# Shaping a nanobody against a PIN domain protein

A tryptophan on a helix, flanked by two arginines, marks this site on a PIN domain-containing protein from Zooshikellaceae.

Target sequence: MFGLDTNVLVRYIAQDDPKQSKIATELIETKLSDDVPGYITAIAVVEVFWVLKRSYKVEKENLIDILSKLLTTKKFVIENHREVWRALRVYQKGNGDFSDALIATLCLNNDCAAVYTFDKKACSVGMTRLDK

Starting nanobody: QVQLVESGGGLVQAGGSLRLSCAASGSLDDLIAMGWYRQAPGKQRELVAVITDFDVTNYADSVEGRSTISSDNAKNTVYLQLSSLKPEDTAVYYCNAVFLDDSTASGTTDYWGQGTQVTVSS

The two are predicted to dock like this:
Amino acid sequence: MFGLDTNVLVRYIAQDDPKQSKIATELIETKLSDDVPGYITAIAVVEVFWVLKRSYKVEKENLIDILSKLLTTKKFVIENHREVWRALRVYQKGNGDFSDALIATLCLNNDCAAVYTFDKKACSVGMTRLDK
Amino acid sequence: QVQLVESGGGLVQAGGSLRLSCAASGSLDDLIAMGWYRQAPGKQRELVAVITDFDVTNYADSVEGRSTISSDNAKNTVYLQLSSLKPEDTAVYYCNAVFLDDSTASGTTDYWGQGTQVTVSS
């Protein structure tokens, strides 16, 4: 099993660097399999989301498209897959950011009664605002 | 226990169309995606199409532009419409369902239907 860093995933998804995107594609499509998967951390998923949103200006609907395909790729093993998937559902329905949805999901799955924030938009993804 | 029941396979002439259906039953709370795979004789099982519970679709290059996957969530059923059928589309088509499963190393579990034969005559 091999770990995949954020930049390898971004090159594979975006196909925007002729050399590095070709190398990433060769790794993922020819060297990874169901028996020899790529491991993706929850942090790397958040970083992929952030890079696509901020640097590539990908809209919310397309971010959900990309992430749901990533999370259903059989060659990939996702750290905290259940929490990451729930965070994507919460992100779809809310007005907050995906990273806030994931923080909230991870906290709630660890028996937290609430997840506190100063960010008003994070309330739509399951957090509780401290400074009202 | 999850069960998948495919239907709609059969013999079709080249250039024709087919609609496959797959009905899922059992406990479906952790279902994240359903899809279709196919296996031709002497070849590996390959993806045809997948639809996530966000209604996001993905298609294999070999069927892109002539296939449509859709879902009826009220009936827990997924449909694959294939058009402009070619002899190379001849295969056993398998329904697949992907579930979240914390007990596995991968974090997911797959369920498979029994398969339905599609034969495209020239």
């Amino acid at each position: 099993m091999f770990g995949l860093d954020t930049n390898v995933l971004v090159r594979y998804i975006a196909q925007d660097d002729p050399k590095q995107s070709k190398i990433a594609t060769e790794l993922i499509e020819t060297k990874l399999s169901d028996d020899v998967p790529g491991y993706i951390t929850a942090i790397a998923v958040v970083e992929v989301f952030w890079v696509l949103k901020r640097s590539y200006k990908v809209e919310k609907e397309n971010l959900i498209d990309i992430l749901s395909k990533l999370l259903t790729t059989k060659k990939f093993v996702i750290e905290n897959h259940r929490e990451v998937w729930r965070a994507l559902r919460v992100y779809q329905k809310g007005n907050g950011d995906f990273s806030d949805a994931l923080i909230a999901t991870l906290c709630l799955n660890n028996d937290c009664a609430a997840v506190y924030t100063f960010d008003k938009k994070a309330c739509s993804v399951g957090m509780t605002r401290l400074d009202k | 226990q999850v069960q998948l029941v495919e239907s709609g396979g059969g013999l079709v002439q080249a250039g024709g169309s087919l609609r496959l259906s797959c009905a899922a039953s059992g406990s479906l709370d952790d279902l994240i995606a359903m899809g279709w795979y196919r296996q031709a004789p002497g070849k590996q099982r390959e993806l045809v199409a997948v639809i996530t519970d966000f209604d996001v679709t993905n298609y294999a290059d070999s069927v892109e532009g002539r296939s449509t996957i859709s879902s009826d969530n009220a009936k827990n059923t997924v449909y694959l419409q294939l058009s402009s059928l070619k002899p190379e589309d001849t295969a056993v088509y398998y329904c697949n369902a992907v579930f979240l499963d914390d007990s596995t190393a991968s974090g997911t579990t797959d369920y498979w239907g029994q398969g339905t034969q599609v034969t495209v005559s020239s």

The structures, and every verdict on whether binding rises, falls or holds, are computed rather than measured. Numbering is sequential along each chain, not by antibody convention. Each trial makes substitutions in the best nanobody so far, called the reference.

## T52N

Problem: Thr52 in CDR2 rests against target Thr72. What does asparagine do here?

Solution: It is predicted to bind far better and becomes the reference. Asn52 keeps that contact and hydrogen-bonds to target Thr72 and Ser68, including the serine's backbone. Its amide, both donor and acceptor, probably suits this polar patch.

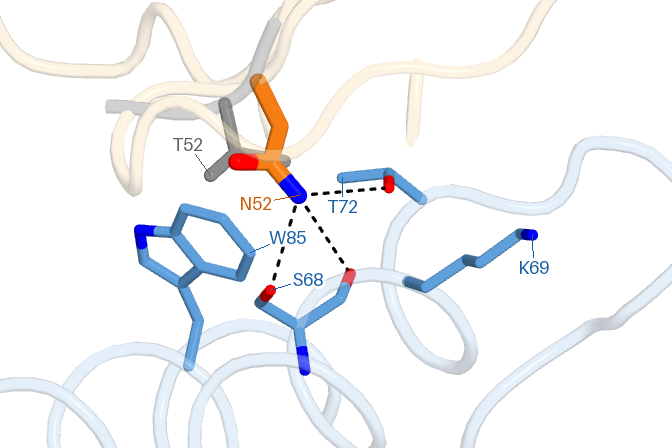
T52N beside target Ser68 and Thr72, with the old side chain gray, the new one orange and target residues blue. Dashes in these pictures mark polar contacts in a single prediction; some don't hold up in repeat predictions, and the text doesn't count them.

## D102E

Problem: Asp102 in CDR3 lies against target Arg82 and forms a salt bridge with it. Does the acid's length matter?

Solution: Glutamate ranks far lower. The bridge survives but the packing goes, and the longer side chain nears target Glu83, which may repel it.

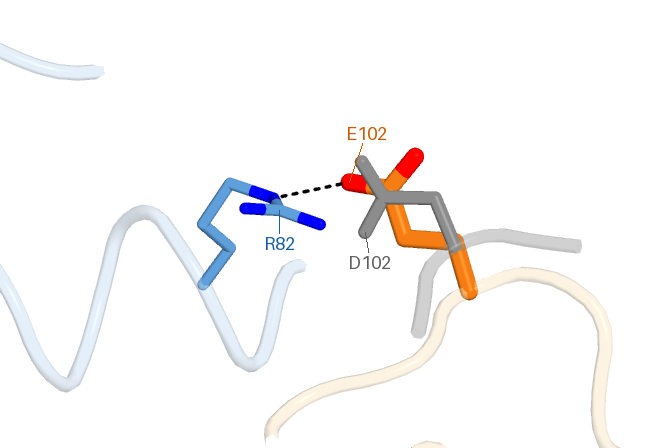
D102E beside target Arg82.

## A33N

Problem: Ala33 in CDR1 sits against target Thr72. How does a larger, polar residue fare?

Solution: The predicted loss is large. Asn33 only grazes Thr72, and binder Asn52 loses its hydrogen bonds to target Thr72 and the Ser68 backbone, suggesting that the bulk disturbs their fit.

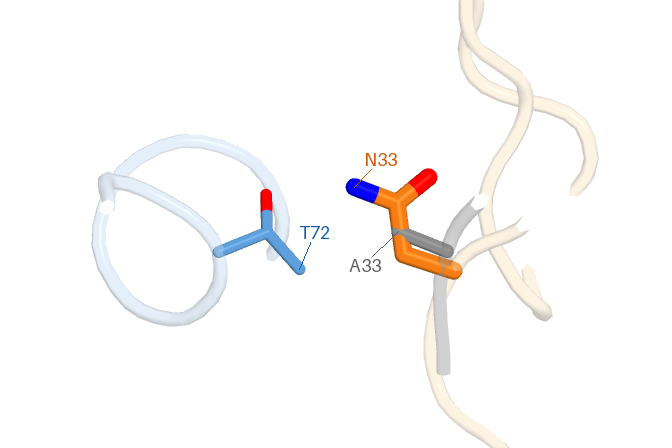
A33N beside target Thr72.

## N52D

Problem: Binder Asn52 hydrogen-bonds to target Ser68 and Thr72. What if its amide becomes an acid?

Solution: The variant comes out far behind in the prediction. Asp52 still bonds to Ser68 and meets target Trp85, but loses Thr72 and the serine's backbone, probably because aspartate cannot donate hydrogen bonds.

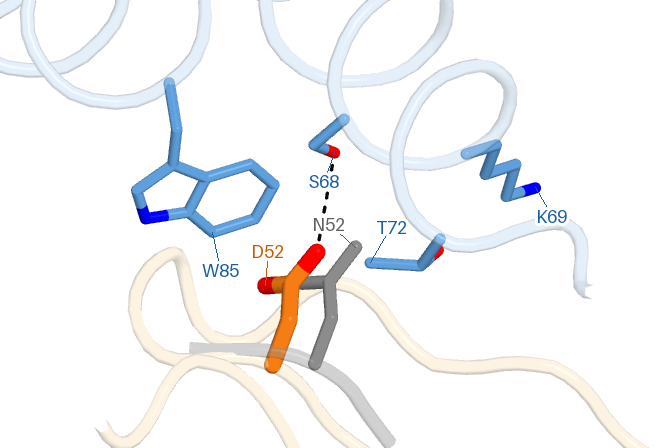
N52D with target Ser68, Thr72 and Trp85.

## D30R/L100M/D101N

Problem: Asp30 in CDR1 pairs with target Arg82, which binder Asp101 only brushes. Leu100 in CDR3 nestles against target His81, Arg82 and Trp85. What follows from arginine at 30, methionine at 100 and asparagine at 101?

Solution: Predicted binding is far worse, and no reliable arrangement of the complex emerges. Removing two acids and adding a positive charge near Arg82 may be unfavorable, though no substitution is isolated.

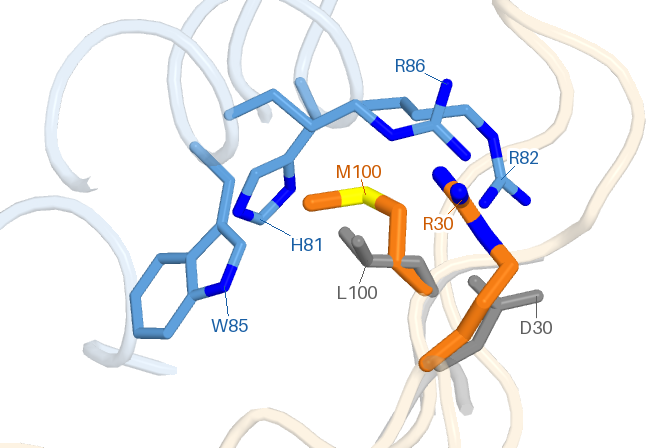
L100M and D30R laid onto the reference pose, near target His81, Arg82 and Trp85.

## I32S/L100E/S106Y

Problem: Binder Ile32 contacts target Thr72 and Trp85, Leu100 also leans on that tryptophan, and Ser106 skims target Val77 and His81. How do serine, glutamate and tyrosine compare?

Solution: They underperform heavily in silico, leaving the binder's placement uncertain. Losing two hydrophobic partners of Trp85 is a plausible cause.

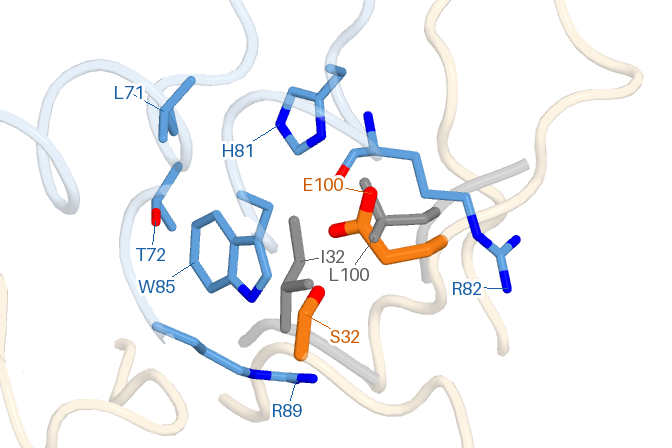
L100E and I32S around target Thr72, His81 and Trp85.

## N58K/D102E

Problem: Asn58 in CDR2 lies against target Lys69, and binder Asp102 pairs with target Arg82. What do lysine and glutamate bring?

Solution: They bring a large predicted loss, with no dependable structure. Lys58 might repel Lys69, but D102E alone already ranks far lower.

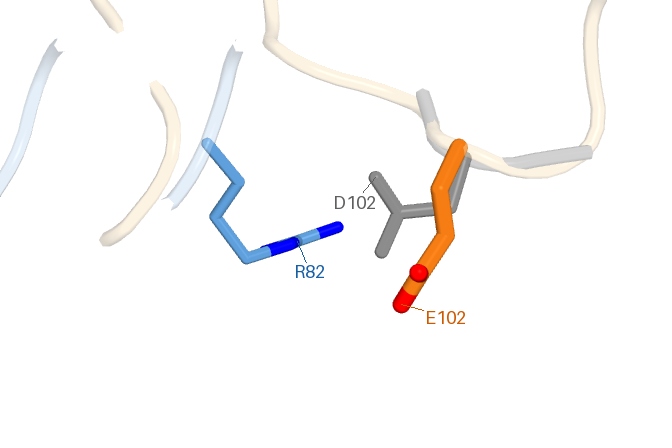
D102E from this pair, beside target Arg82.

## V56K/D102E

Problem: Val56 in CDR2 touches target Asp65. What happens with lysine there, plus glutamate at 102, opposite target Arg82?

Solution: This design ranks far lower, and its contacts cannot be assigned with confidence. The presence of D102E obscures the lysine's own effect.

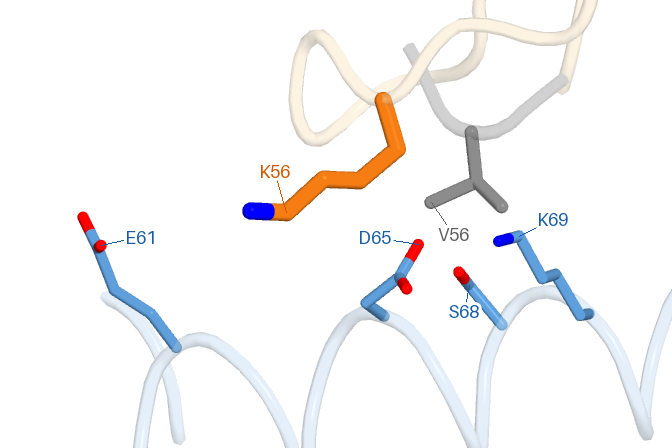
V56K near target Asp65 and Lys69.

## A33N/F54R/D102E

Problem: Phe54 in CDR2 sits among target Ile64, Ser68, Trp85, Leu88, Arg89 and Gln92. What if it becomes arginine, alongside A33N by target Thr72 and D102E by target Arg82?

Solution: The trio is predicted to bind far worse and finds no convincing pose. Arginine probably suits this largely hydrophobic pocket poorly, but both other substitutions lose on their own.

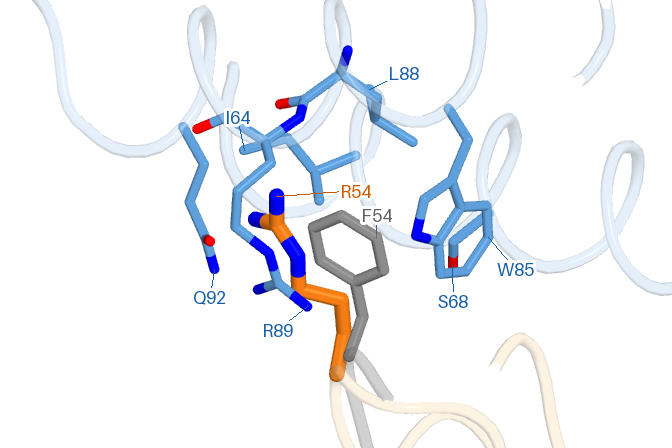
F54R laid onto the reference pose, among target Ile64, Trp85, Leu88 and Arg89.

## L100Y

Problem: Binder Leu100 meets target His81, Arg82 and Trp85. How does an aromatic ring do there?

Solution: Tyrosine falls far behind in the prediction. Without a trustworthy structure the reason is uncertain, but the rigid ring may not fit where leucine does.

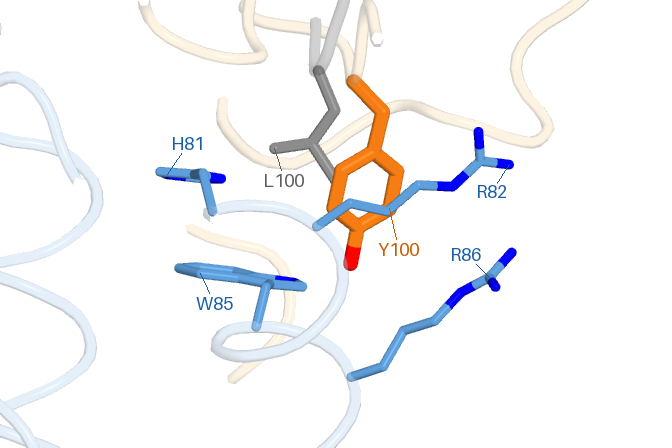
L100Y beside target His81, Arg82 and Trp85.

## N58S/V98Q/T108V

Problem: Binder Asn58 contacts target Lys69, while Val98 and Thr108 in CDR3 hardly reach target Lys74 and His81, respectively. What comes of serine, glutamine and valine?

Solution: The combination ranks higher and becomes the reference. Val108 now packs against His81, although Ser58 and Gln98 make only glancing contact. Binder Tyr37 and Trp112 gain contact with Lys74, and Val56 with Lys69, while Asn52 loses its hydrogen bond to target Thr72. The added packing may explain the shared gain.

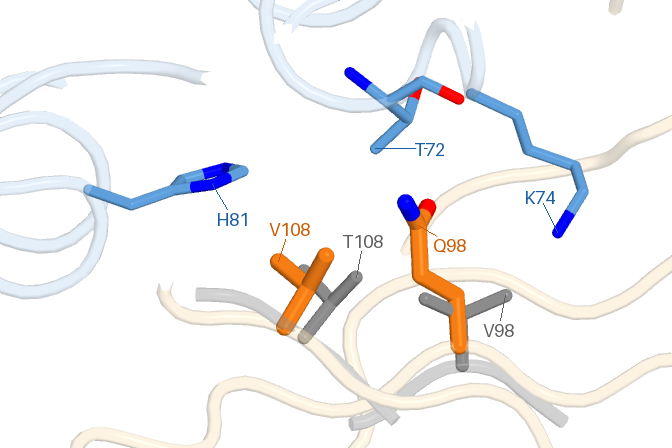
T108V and V98Q with target Thr72, Lys74 and His81.

## V56K/T57I

Problem: Binder Val56 rests on target Asp65 and Lys69, and Thr57 grazes that lysine. How do lysine at 56 and isoleucine at 57 fare?

Solution: They underperform by a wide margin in silico. Lys56 forms a salt bridge with Asp65 but approaches the like-charged Lys69, and Ile57 makes no lasting contact. Binder Ile32 and Ala33 lose target Thr72. Repulsion and lost packing may outweigh the new bridge.

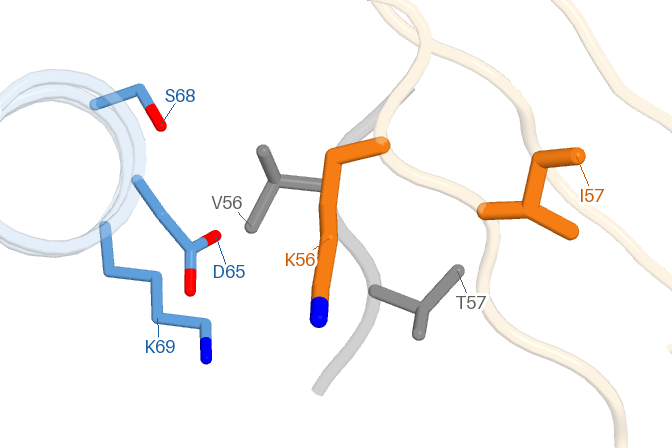
V56K and T57I near target Asp65 and Lys69.

## V56G/Q98M

Problem: Binder Val56 touches target Asp65 and Lys69, while Gln98 skims target Thr72 and Lys74. What about glycine and methionine?

Solution: The pair comes out ahead in the prediction and is carried forward. Met98 packs against Thr72 and Lys74. Gly56 makes little contact, but binder Asn52 regains its hydrogen bond to Thr72, and Thr57 gains a backbone hydrogen bond with Lys69. Glycine may let CDR2 settle while methionine fills a gap, though their effects are not separated.

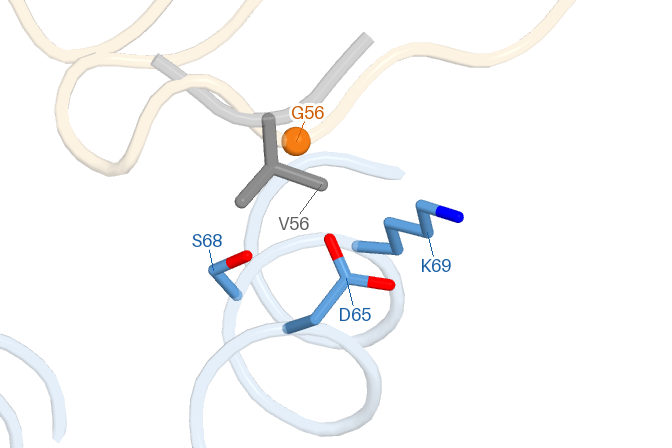
V56G beside target Asp65, Ser68 and Lys69.

## G56I/D102E/S106A

Problem: Binder Gly56 brushes target Asp65, Ser68 and Lys69, Asp102 pairs with target Arg82, and Ser106 touches target Val77. What do isoleucine, glutamate and alanine change?

Solution: The design is predicted to bind worse. Ile56 packs against Asp65 and Lys69, but Glu102 nears target Glu83 and Ala106 scarcely reaches Val77. Binder Asn52 also loses hydrogen bonds, which may contribute.

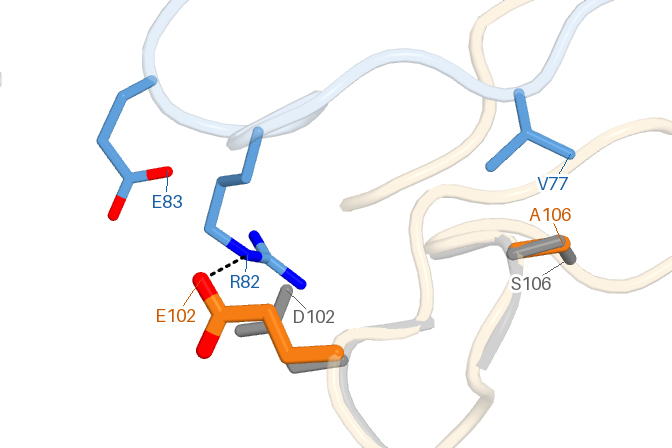
D102E and S106A with target Val77, Arg82 and Glu83.

## A33Y

Problem: Binder Ala33 sets its methyl group against target Thr72. What does tyrosine do instead?

Solution: A large predicted loss follows, with no reliable pose. As with asparagine, there is probably too little room.

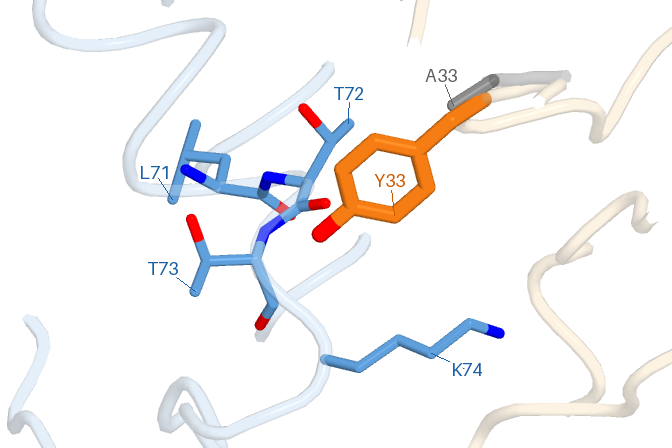
A33Y laid onto the reference pose, near target Thr72 and Lys74.

## I32V/D110Q

Problem: Binder Ile32 spans target Thr72 and Trp85, and Asp110 in CDR3 forms a salt bridge with target Lys74. How do valine and glutamine compare?

Solution: They rank lower. Val32 keeps only Trp85, Gln110 touches Lys74 without the bridge, and binder Met98 loses that lysine. Either the shorter reach or the missing charge could be responsible.

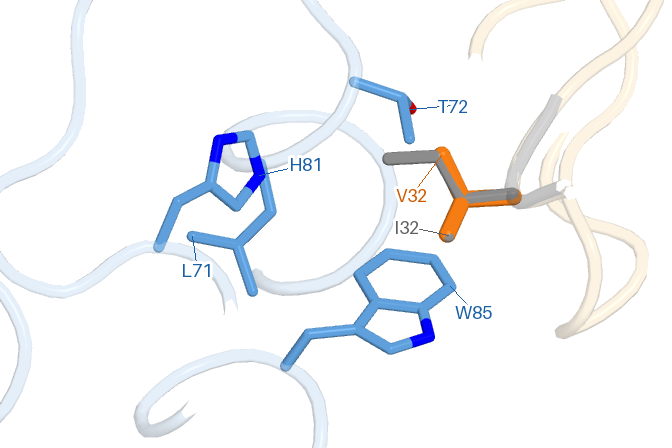
I32V with target Thr72 and Trp85.

## F54Y/G56D/L100S

Problem: Binder Phe54 and Leu100 both press on target Trp85 and its neighbors, while Gly56 grazes target Asp65. What results from tyrosine at 54, aspartate at 56 and serine at 100?

Solution: The variant ranks far lower, with no well-defined complex. More polarity around Trp85, or an acid near Asp65, could be the cause.

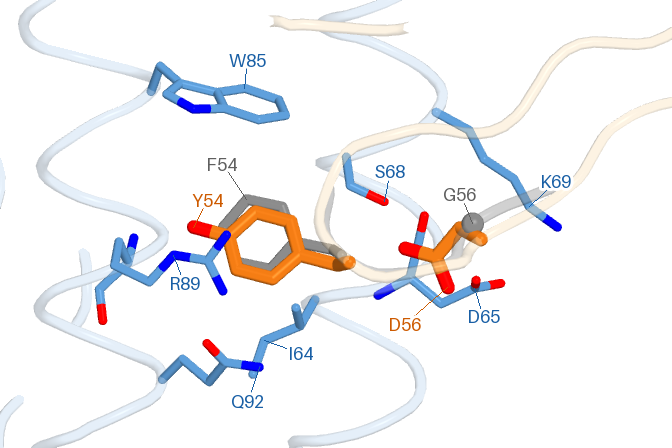
F54Y and G56D laid onto the reference pose, near target Asp65, Trp85 and Arg89.

## What the target wants

The best design carries T52N/V56G/N58S/V98M/T108V and is predicted to bind far better than the start, with a confidently modelled interface.

Final sequence: QVQLVESGGGLVQAGGSLRLSCAASGSLDDLIAMGWYRQAPGKQRELVAVINDFDGTSYADSVEGRSTISSDNAKNTVYLQLSSLKPEDTAVYYCNAMFLDDSTASGVTDYWGQGTQVTVSS

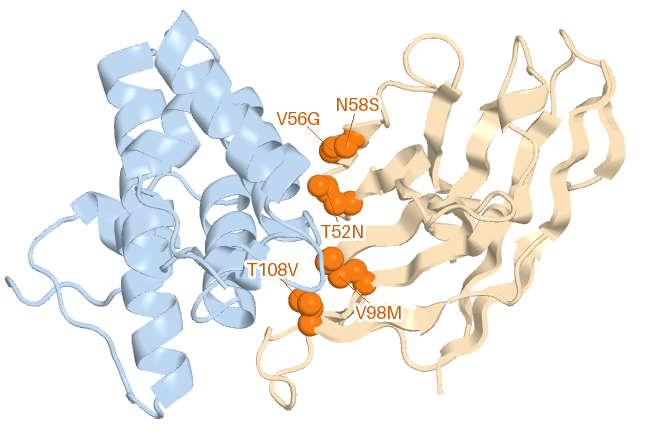
The final complex, with the target pale blue, the binder pale orange and side chains that differ from the start as orange spheres.

The predictions favor hydrophobic binder residues around target Trp85: Ile32, Phe54 and Leu100. At target Ser68 and Thr72 they favor the amide of binder Asn52, the only gain traced to a single substitution, with a small Ala33 nearby. Binder aspartates 30 and 102 pair with target Arg82, 53 with Arg89, and 110 with Lys74. Small residues at 56 and 58 and nonpolar ones at 98 and 108 are favored too, though only tested in combinations.

The predictions argue against bulk at binder position 33, aspartate at 52, tyrosine at 100 and glutamate at 102. Less directly, they discourage lysine at 56 and polar replacements for the hydrophobic residues around target Trp85.